# A helical minibinder against a clostridial DUF2383 domain

Target, a DUF2383 domain-containing protein from Clostridia: MEEKNLKILKEIHKGTVMGMNSISFVAEKLDDNELKDNLSFQYTQYGQVMDRVNKLYENYGEIPEEKNIMNKVMGWTGVQMNTINDKSPSKIAEIMIEGTTMGIIEGRKLINHEADQASKDVRDLLNNFVTFQENNVEQLKKFL

Starting binder, 64 residues: GLSEELEEELDELLEEFEEEMEEGPDPSIYFRFVMKLYYAADDDDDFEEMFEQFVEFVEEFEAR

In silico complex, binder last:
Amino acid sequence: MEEKNLKILKEIHKGTVMGMNSISFVAEKLDDNELKDNLSFQYTQYGQVMDRVNKLYENYGEIPEEKNIMNKVMGWTGVQMNTINDKSPSKIAEIMIEGTTMGIIEGRKLINHEADQASKDVRDLLNNFVTFQENNVEQLKKFL
Amino acid sequence: GLSEELEEELDELLEEFEEEMEEGPDPSIYFRFVMKLYYAADDDDDFEEMFEQFVEFVEEFEAR
């Protein structure tokens, strides 16, 4: 039903916004090219999800939430974090794993409890969104 | 305003933040708790309000 589809799309959008902003934030602090390439690939995956989310919102006659406070949030967070020196690939990977896992947990709850009531296109996007994040966590573990 | 449930969750997160910072200050704690707030909030309006309260709490905590 449309309400269930929109709920799932909202959660995917939320996780995608956080994922893309997190990557942009940590990439500025990182000198390791291998991890940068990994994060760049993840950013592309999130971008493709964002494009699909926006298109599906149009199909259901809605507009994604427009309030963009992430620049303010990441700016403040960056000031707090610049009081330390540990920008190692291992530390960045740890941070990214923790954040990505939060999104995976929320997405898996939706898959397990809500997705059977959603349209196929929304279910496919949700499964893809959760699956690529799970794969990304496995890749990030290699940098710990 | 935040719902009563979200206010309770925010209070718990602020206490957890304070405990973690007192046990072992680490700037990554700021990022982790910002992410916790984001996923806890129902929408961007709630997140912004929770974030602003978190910022005020951090400023008071660090002034001590």

The binder's second and third helices lay across a mostly helical site on the target. Helix 2 faced a nonpolar stretch that included target M18, F25, M81, I95 and M102, while helix 3 ran along target I69, V73 and W76. Charged target residues, among them K14, K67, K72, K91 and E98, bordered these surfaces.

All structures and effects on binding described here were computed, and none was measured. Each trial was compared with the parent sequence, the best design up to that point. Mutations always refer to the binder.

## The target's E65–K67 loop and the central helices

Trial 1 made the mutation D44L at the start of helix 3, where the aspartate had rested against target K67. Predicted binding was stronger, and L44 entered the parent sequence. The leucine lay against target E65 and E66. It probably suited this acidic loop because it could cover the nonpolar parts of those side chains without bringing another negative charge.

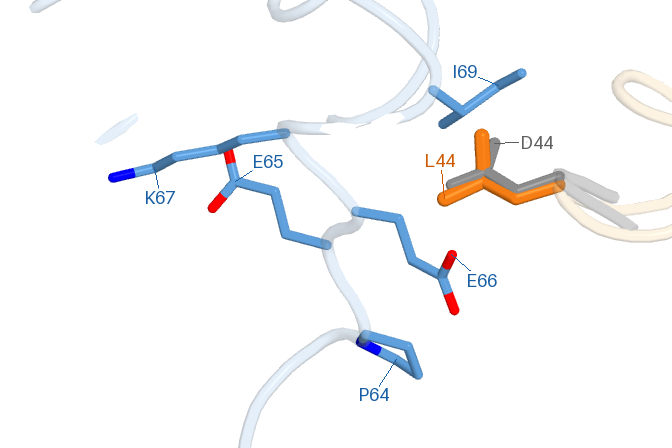
D44L beside target E65, E66 and K67, with the old side chain gray, the new one orange and target residues blue. Dashes in these pictures mark polar contacts in a single prediction; the text goes by what most predictions agree on, which may be fewer bonds.

Trial 2 combined Y39Q and V55K. Y39, in helix 2, had covered target G15, M102, G103 and E106, while V55, in helix 3, touched target W76. Predicted affinity decreased. Q39 preserved a backbone hydrogen bond to target K14 but otherwise reached only M102, and K55 stayed on W76. Glycines leave room on a helix surface that a broad ring can fill, so losing the tyrosine was a plausible cause, though the lysine may have contributed.

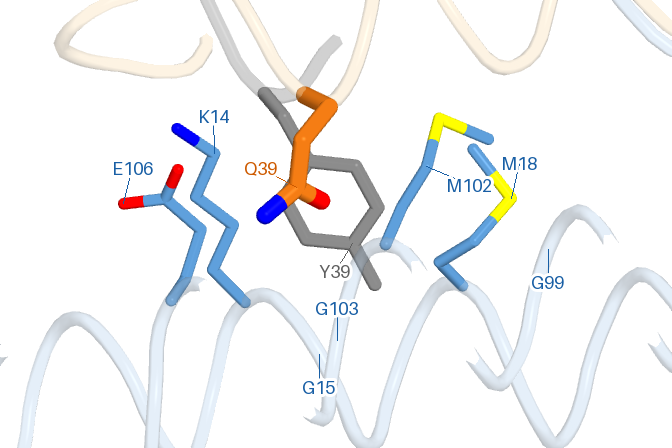
Y39Q near target K14, G15, M102, G103 and E106.

In trial 3, Y30E and F31M changed neighbors in helix 2. Y30 had lain against target W76 and Q80, and F31 among target S22, F25, T77, M81 and I95. The pair weakened predicted binding. E30 kept the tyrosine's partners, but M31 no longer reached F25 or I95, suggesting that a slender methionine filled this pocket less well. The two effects were not separated.

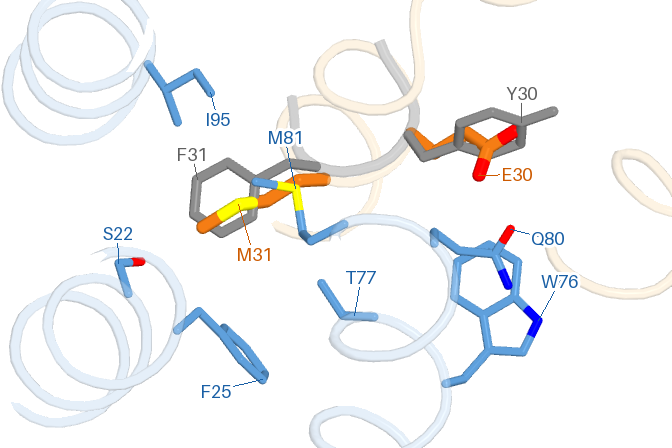
Y30E and F31M among target F25, W76, Q80, M81 and I95.

Trial 4 tested L44E, replacing the leucine that sat on target E65 and E66. Predicted affinity fell. The glutamate hydrogen-bonded to the backbone of target K67 and gave up both of the leucine's contacts. Like the original aspartate, it may have been poorly suited to acidic neighbors.

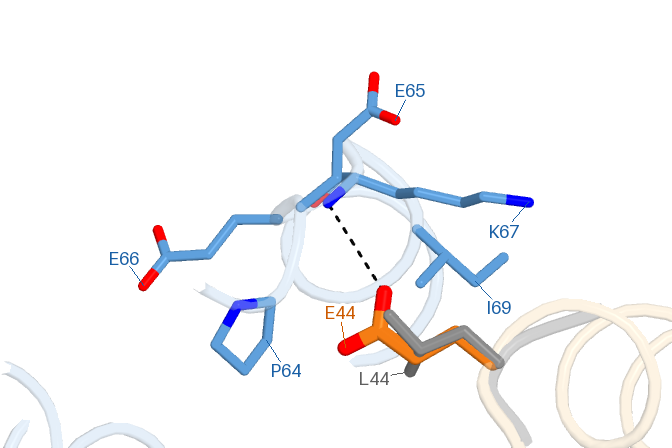
L44E beside target E65, E66 and K67.

Trial 5 paired Y38V with F54W. Y38, in helix 2, had touched target K14, M18 and M70 and hydrogen-bonded through its side chain to the K14 backbone. F54, in helix 3, had met target W76. Predicted binding was much weaker. W54 remained on W76, but V38 lost M70 and the side-chain hydrogen bond, and binder F31 slipped away from target F25. Valine's short reach and lack of a hydroxyl offered a likely explanation, although W54 could have shared the blame.

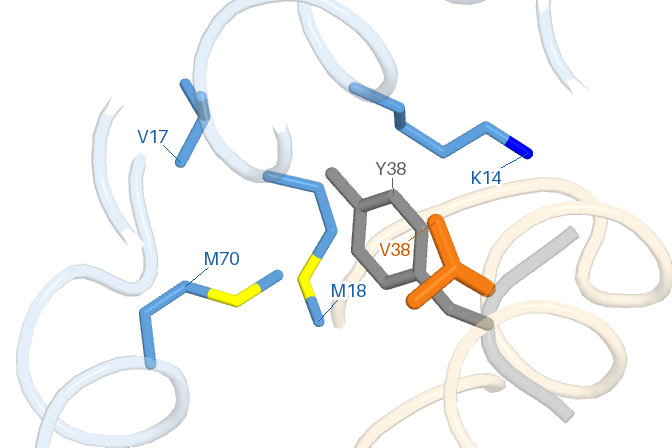
Y38V near target K14, V17, M18 and M70.

## The polar rim and the ends of helix 2

Trial 6 introduced E52D and E62Q in helix 3. E52 had formed a salt bridge with target K72, and E62 had only grazed target Q80. Predicted affinity increased, and both mutations joined the parent sequence. D52 kept the salt bridge with a shorter side chain, while Q62 hydrogen-bonded to Q80. An amide can both donate and accept hydrogen bonds, which may have helped, but neither mutation was tested alone.

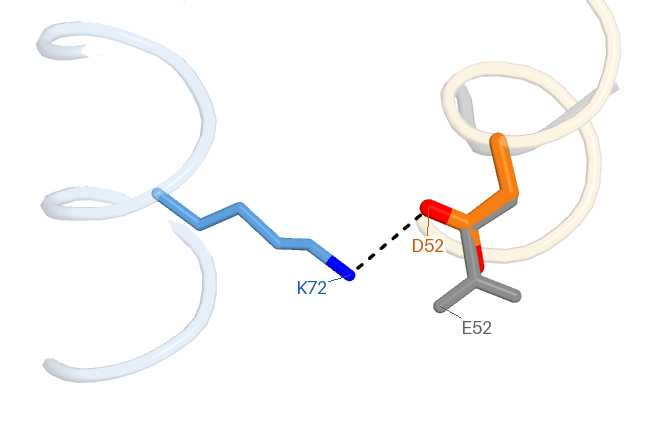
E52D beside target K72.

Trial 7 combined D26L and F51Q. D26, in the loop before helix 2, had a salt bridge to target K91, and F51, in helix 3, lay over target K72, V73 and W76. Predicted binding weakened sharply. The binder could not be placed on the target with confidence, so no new contacts could be read. Removing a charge pair, putting a polar group on a nonpolar surface, or both could have been responsible.

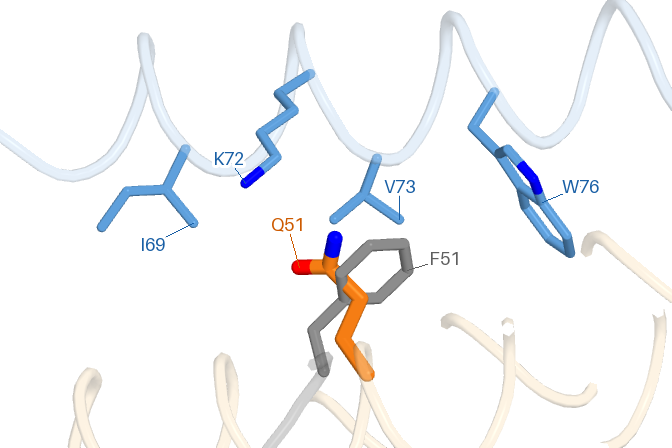
F51Q with target I69, K72, V73 and W76.

In trial 8, P27S replaced the proline at the start of helix 2, which had touched target M81 and I84. Predicted affinity was essentially unchanged, and the parent sequence was retained. Serine kept I84, while both it and binder F31 lost contact with M81. Those contacts apparently contributed little.

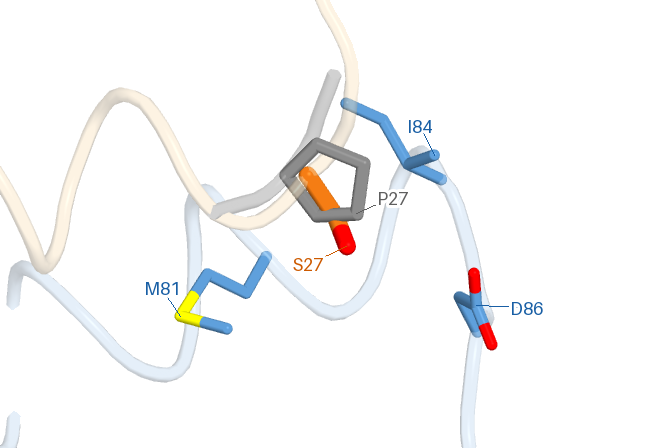
P27S near target M81, I84 and D86.

Trial 9 made Y38D alone, removing the ring that lay on target K14 and M18 and hydrogen-bonded to the K14 backbone. The result was weaker predicted binding. Aspartate still touched both residues and kept the bond made by its own backbone, but the side-chain bond disappeared. As with valine, a short residue seemed unable to stand in for tyrosine, even with a charge complementary to the lysine.

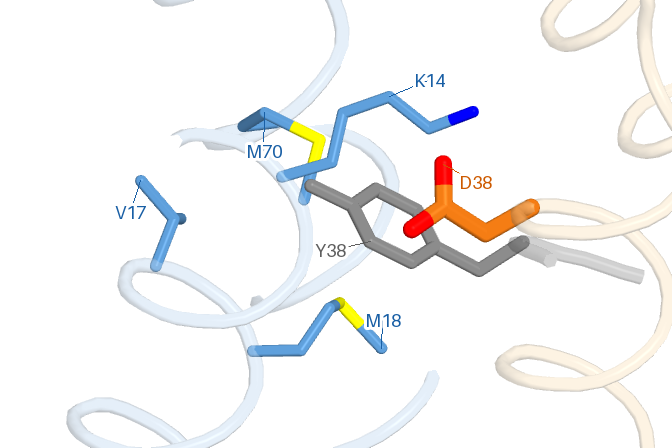
Y38D near target K14, V17, M18 and M70.

Trial 10 joined K36Y to Y38V. In helix 2, K36 had leaned on target M102, and Y38 on target K14 and M18. Predicted affinity dropped steeply. Y36 still met M102, whereas V38 again lacked the side-chain bond to K14, and binder F31 again lost target F25. The recurring pattern pointed toward the valine, although it was never tried alone.

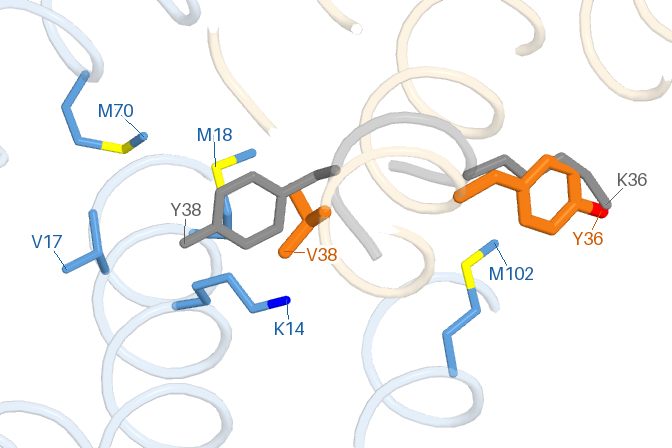
K36Y and Y38V with target K14, M18, M70 and M102.

## The I69–V73 patch and the Q80 edge

Trial 11 tested F47L in helix 3, where the phenylalanine had spanned target I69 and V73. This single mutation made predicted binding far weaker. Leucine reached only I69, and binder F31 lost target F25 across the interface. Nonpolar character was evidently not enough, and the larger ring may have helped seat the whole binder.

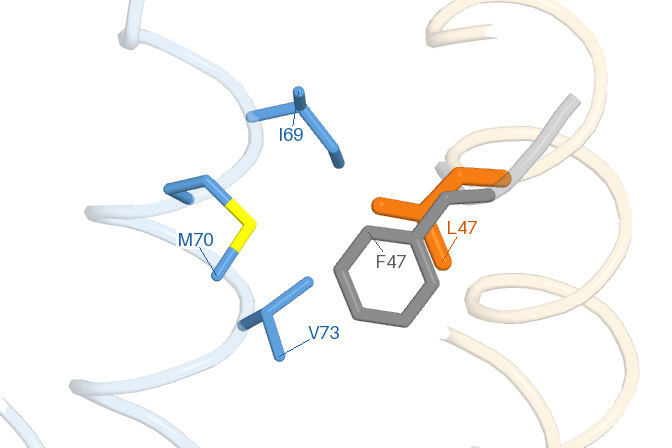
F47L beside target I69, M70 and V73.

Trial 12 made P27L at the proline next to target M81 and I84. Predicted binding stayed about level, so P27 remained in the parent sequence. Leucine held both contacts, and binder Y30 and F31 picked up target M81 and M74, respectively. Together with the serine result, this suggested a tolerant position where extra packing brought little benefit.

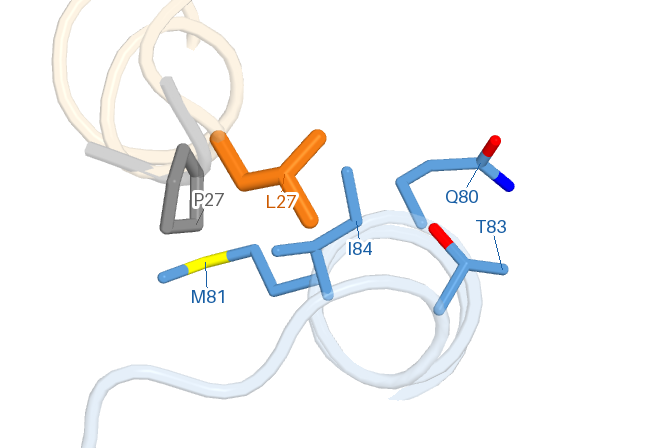
P27L near target Q80, M81, T83 and I84.

Trial 13 combined Y30K and Q62T. Both old residues had met target Q80, Y30 through packing and Q62 through a hydrogen bond. Predicted affinity declined. K30 touched target W76 and Q80 and formed its own hydrogen bond to Q80, while T62 made no lasting contact. The new bond may not have made up for the lost ring, the lost glutamine or both.

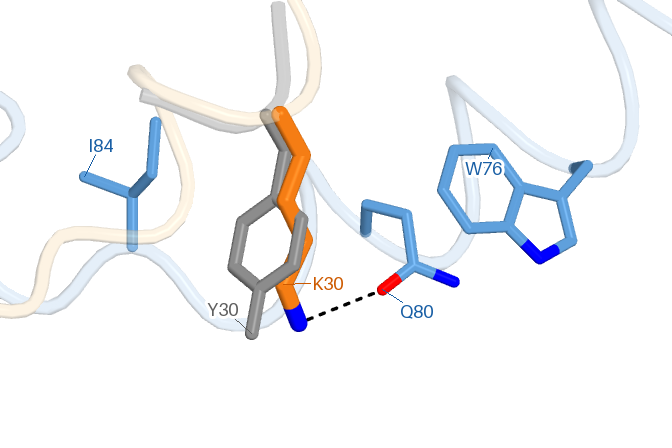
Y30K near target W76, Q80 and I84.

Trial 14 paired E48M with Q62S. E48, in helix 3, had touched target I69 and formed a salt bridge with target K72, and Q62 had bonded to target Q80. Predicted binding was weaker. M48 lay against I69 and K72 but could not pair charges, and S62, like threonine, lost steady contact with the target. Either missing polar interaction could have accounted for the decline.

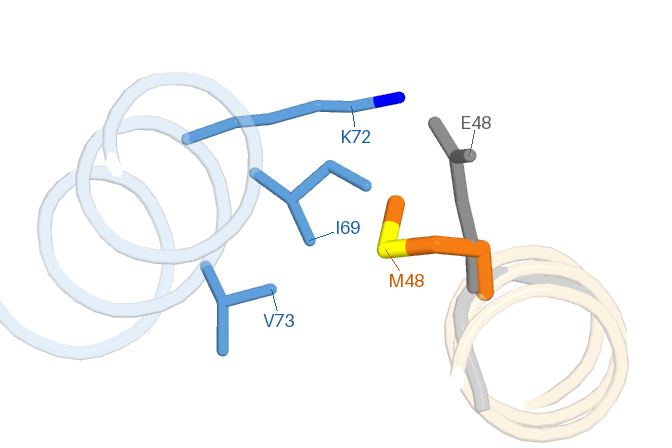
E48M beside target I69, K72 and V73.

## Helix 1 and the binding face of helices 2 and 3

Trial 15 introduced E7Q and E22D in helix 1, where neither glutamate had any sustained contact with the target. Predicted affinity rose, and both mutations were carried into the parent sequence. The new residues also stayed clear of the target. Elsewhere, the backbones of binder Y39 and D42 gained hydrogen bonds to target K14 and K10, respectively, while binder D43 came near the like-charged target E65. Any effect was presumably indirect, and the contacts did not explain how it arose.

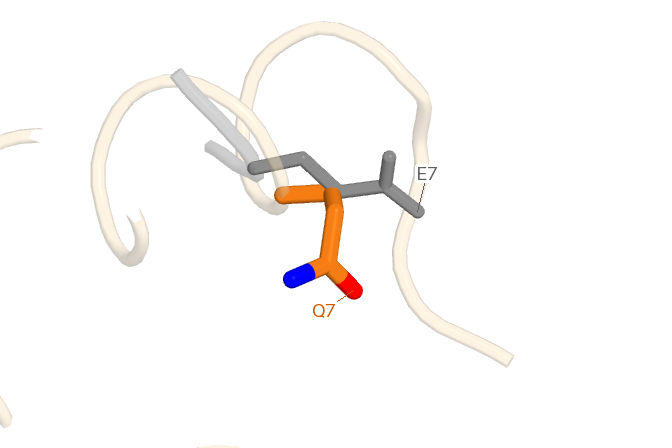
E7Q, with no target residue close enough to be drawn.

Trial 16 combined R32H and F51T. R32, in helix 2, had formed a salt bridge with target E98 and touched target M102, while F51 covered target K72, V73 and W76. Predicted binding was much weaker. H32 kept only M102, and T51 touched target I69 and V73 but lost K72 and W76. Binder E48 also lost its salt bridge to K72. Both polar replacements of F51 thus accompanied large losses, but each came with a mutation at a salt-bridging position, leaving the ring's own share uncertain.

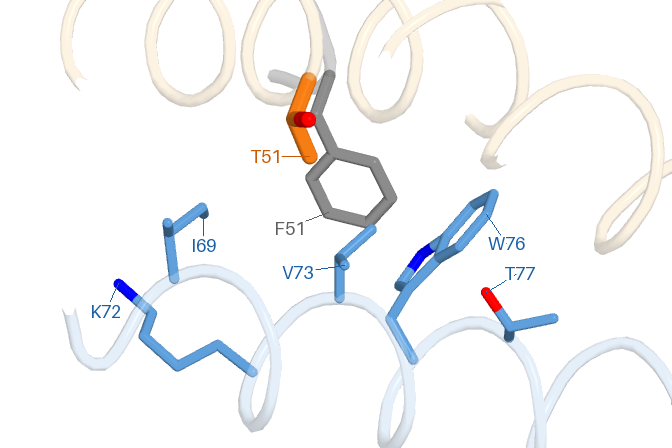
F51T with target I69, K72, V73 and W76.

Trial 17 repeated L44E in the updated parent sequence, where L44 lay along target E65, E66 and K67 and its backbone hydrogen-bonded to E65. Predicted affinity decreased greatly. Glutamate touched K67 and bonded to its backbone, but all contact with E65 and E66 was gone. This supported the inference that the loop suited a nonpolar side chain better than an acid here.

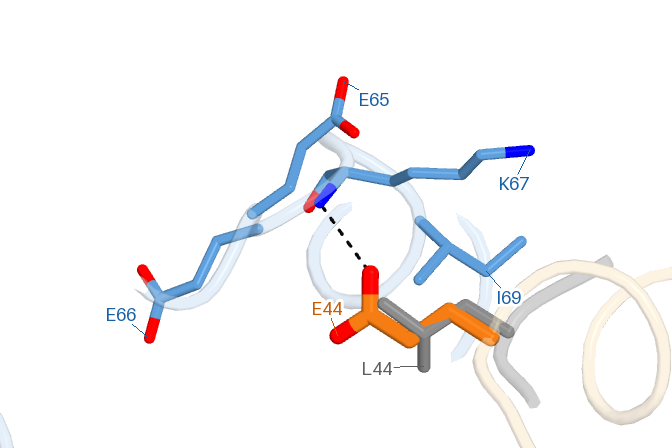
L44E beside target E65, E66, K67 and I69.

Trial 18 made M35V and Q53R. M35, in helix 2, had sat among target M18, G99 and M102, whereas Q53, in helix 3, had no regular partner on the target. Predicted binding hardly changed, and neither mutation was adopted. V35 lost G99 but retained both methionines, and R53 stayed out of the interface. A smaller nonpolar residue appeared adequate at position 35, at least in this pairing.

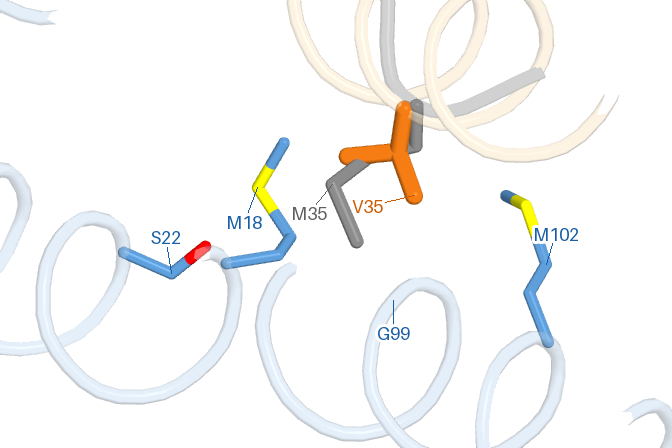
M35V among target M18, S22, G99 and M102.

Trial 19 paired F47M with E59K. F47 had bridged target I69 and V73, and E59, farther along helix 3, had brushed target W76. Predicted affinity fell markedly. M47 reached only V73, K59 had no stable contact, and the backbone hydrogen bonds from binder D42 and L44 to the target disappeared. Methionine, like leucine, covered only part of the patch, making it the likelier cause, though E59K was not isolated.

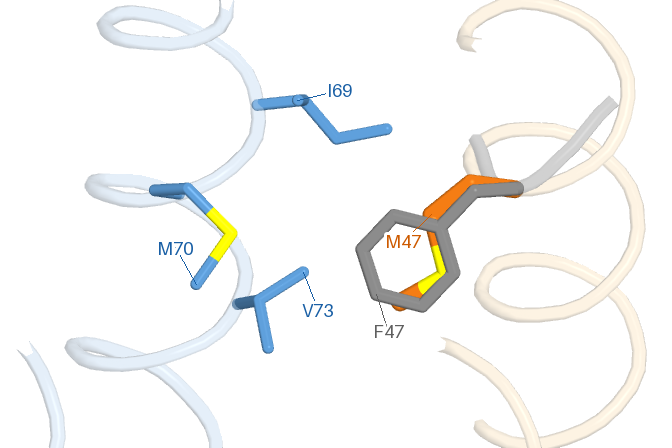
F47M beside target I69, M70 and V73.

## The binder and its site

The best design came from trial 15 and carried E7Q, E22D, D44L, E52D and E62Q. Its interface was modelled with confidence, and its predicted binding was far stronger than that of the starting binder.

Final sequence: GLSEELQEELDELLEEFEEEMDEGPDPSIYFRFVMKLYYAADDLDDFEEMFDQFVEFVEEFQAR

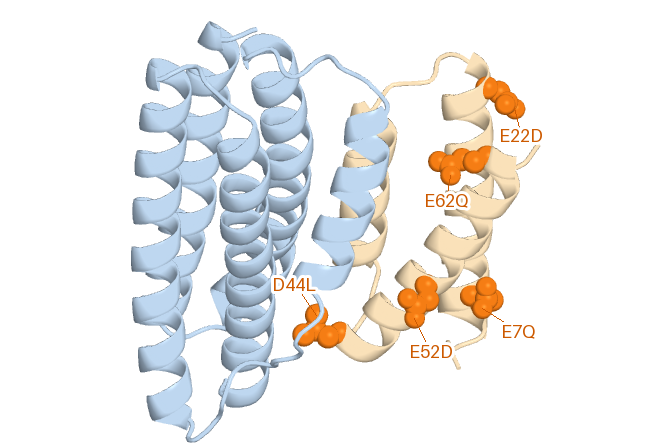
The final complex, with the target pale blue, the binder pale orange and side chains that differ from the start as orange spheres.

The predictions favored a binder with large aromatic residues along the interface. Single mutations gave the clearest support to F47, spanning target I69 and V73, and to Y38, reaching the backbone of target K14. Paired mutations gave less certain support to F31 in the pocket by target F25 and I95, Y39 over target G15 and G103, and Y30 and F51 around target W76. Beside the target's E65–K67 loop, position 44 did best with leucine.

At the rim, the favored designs kept complementary charges, with binder D26 facing target K91, R32 facing target E98, and E48 and D52 facing target K72. They also had a glutamine at position 62, long enough to reach target Q80. None of these was tested in isolation. Position 27 tolerated both serine and leucine, and position 35 appeared to accept valine.

The predictions argued against acids at position 44, short side chains at 38 and aliphatic substitutes at 47. More tentatively, they disfavored polar residues at 51 and giving up the salt bridges around the nonpolar center.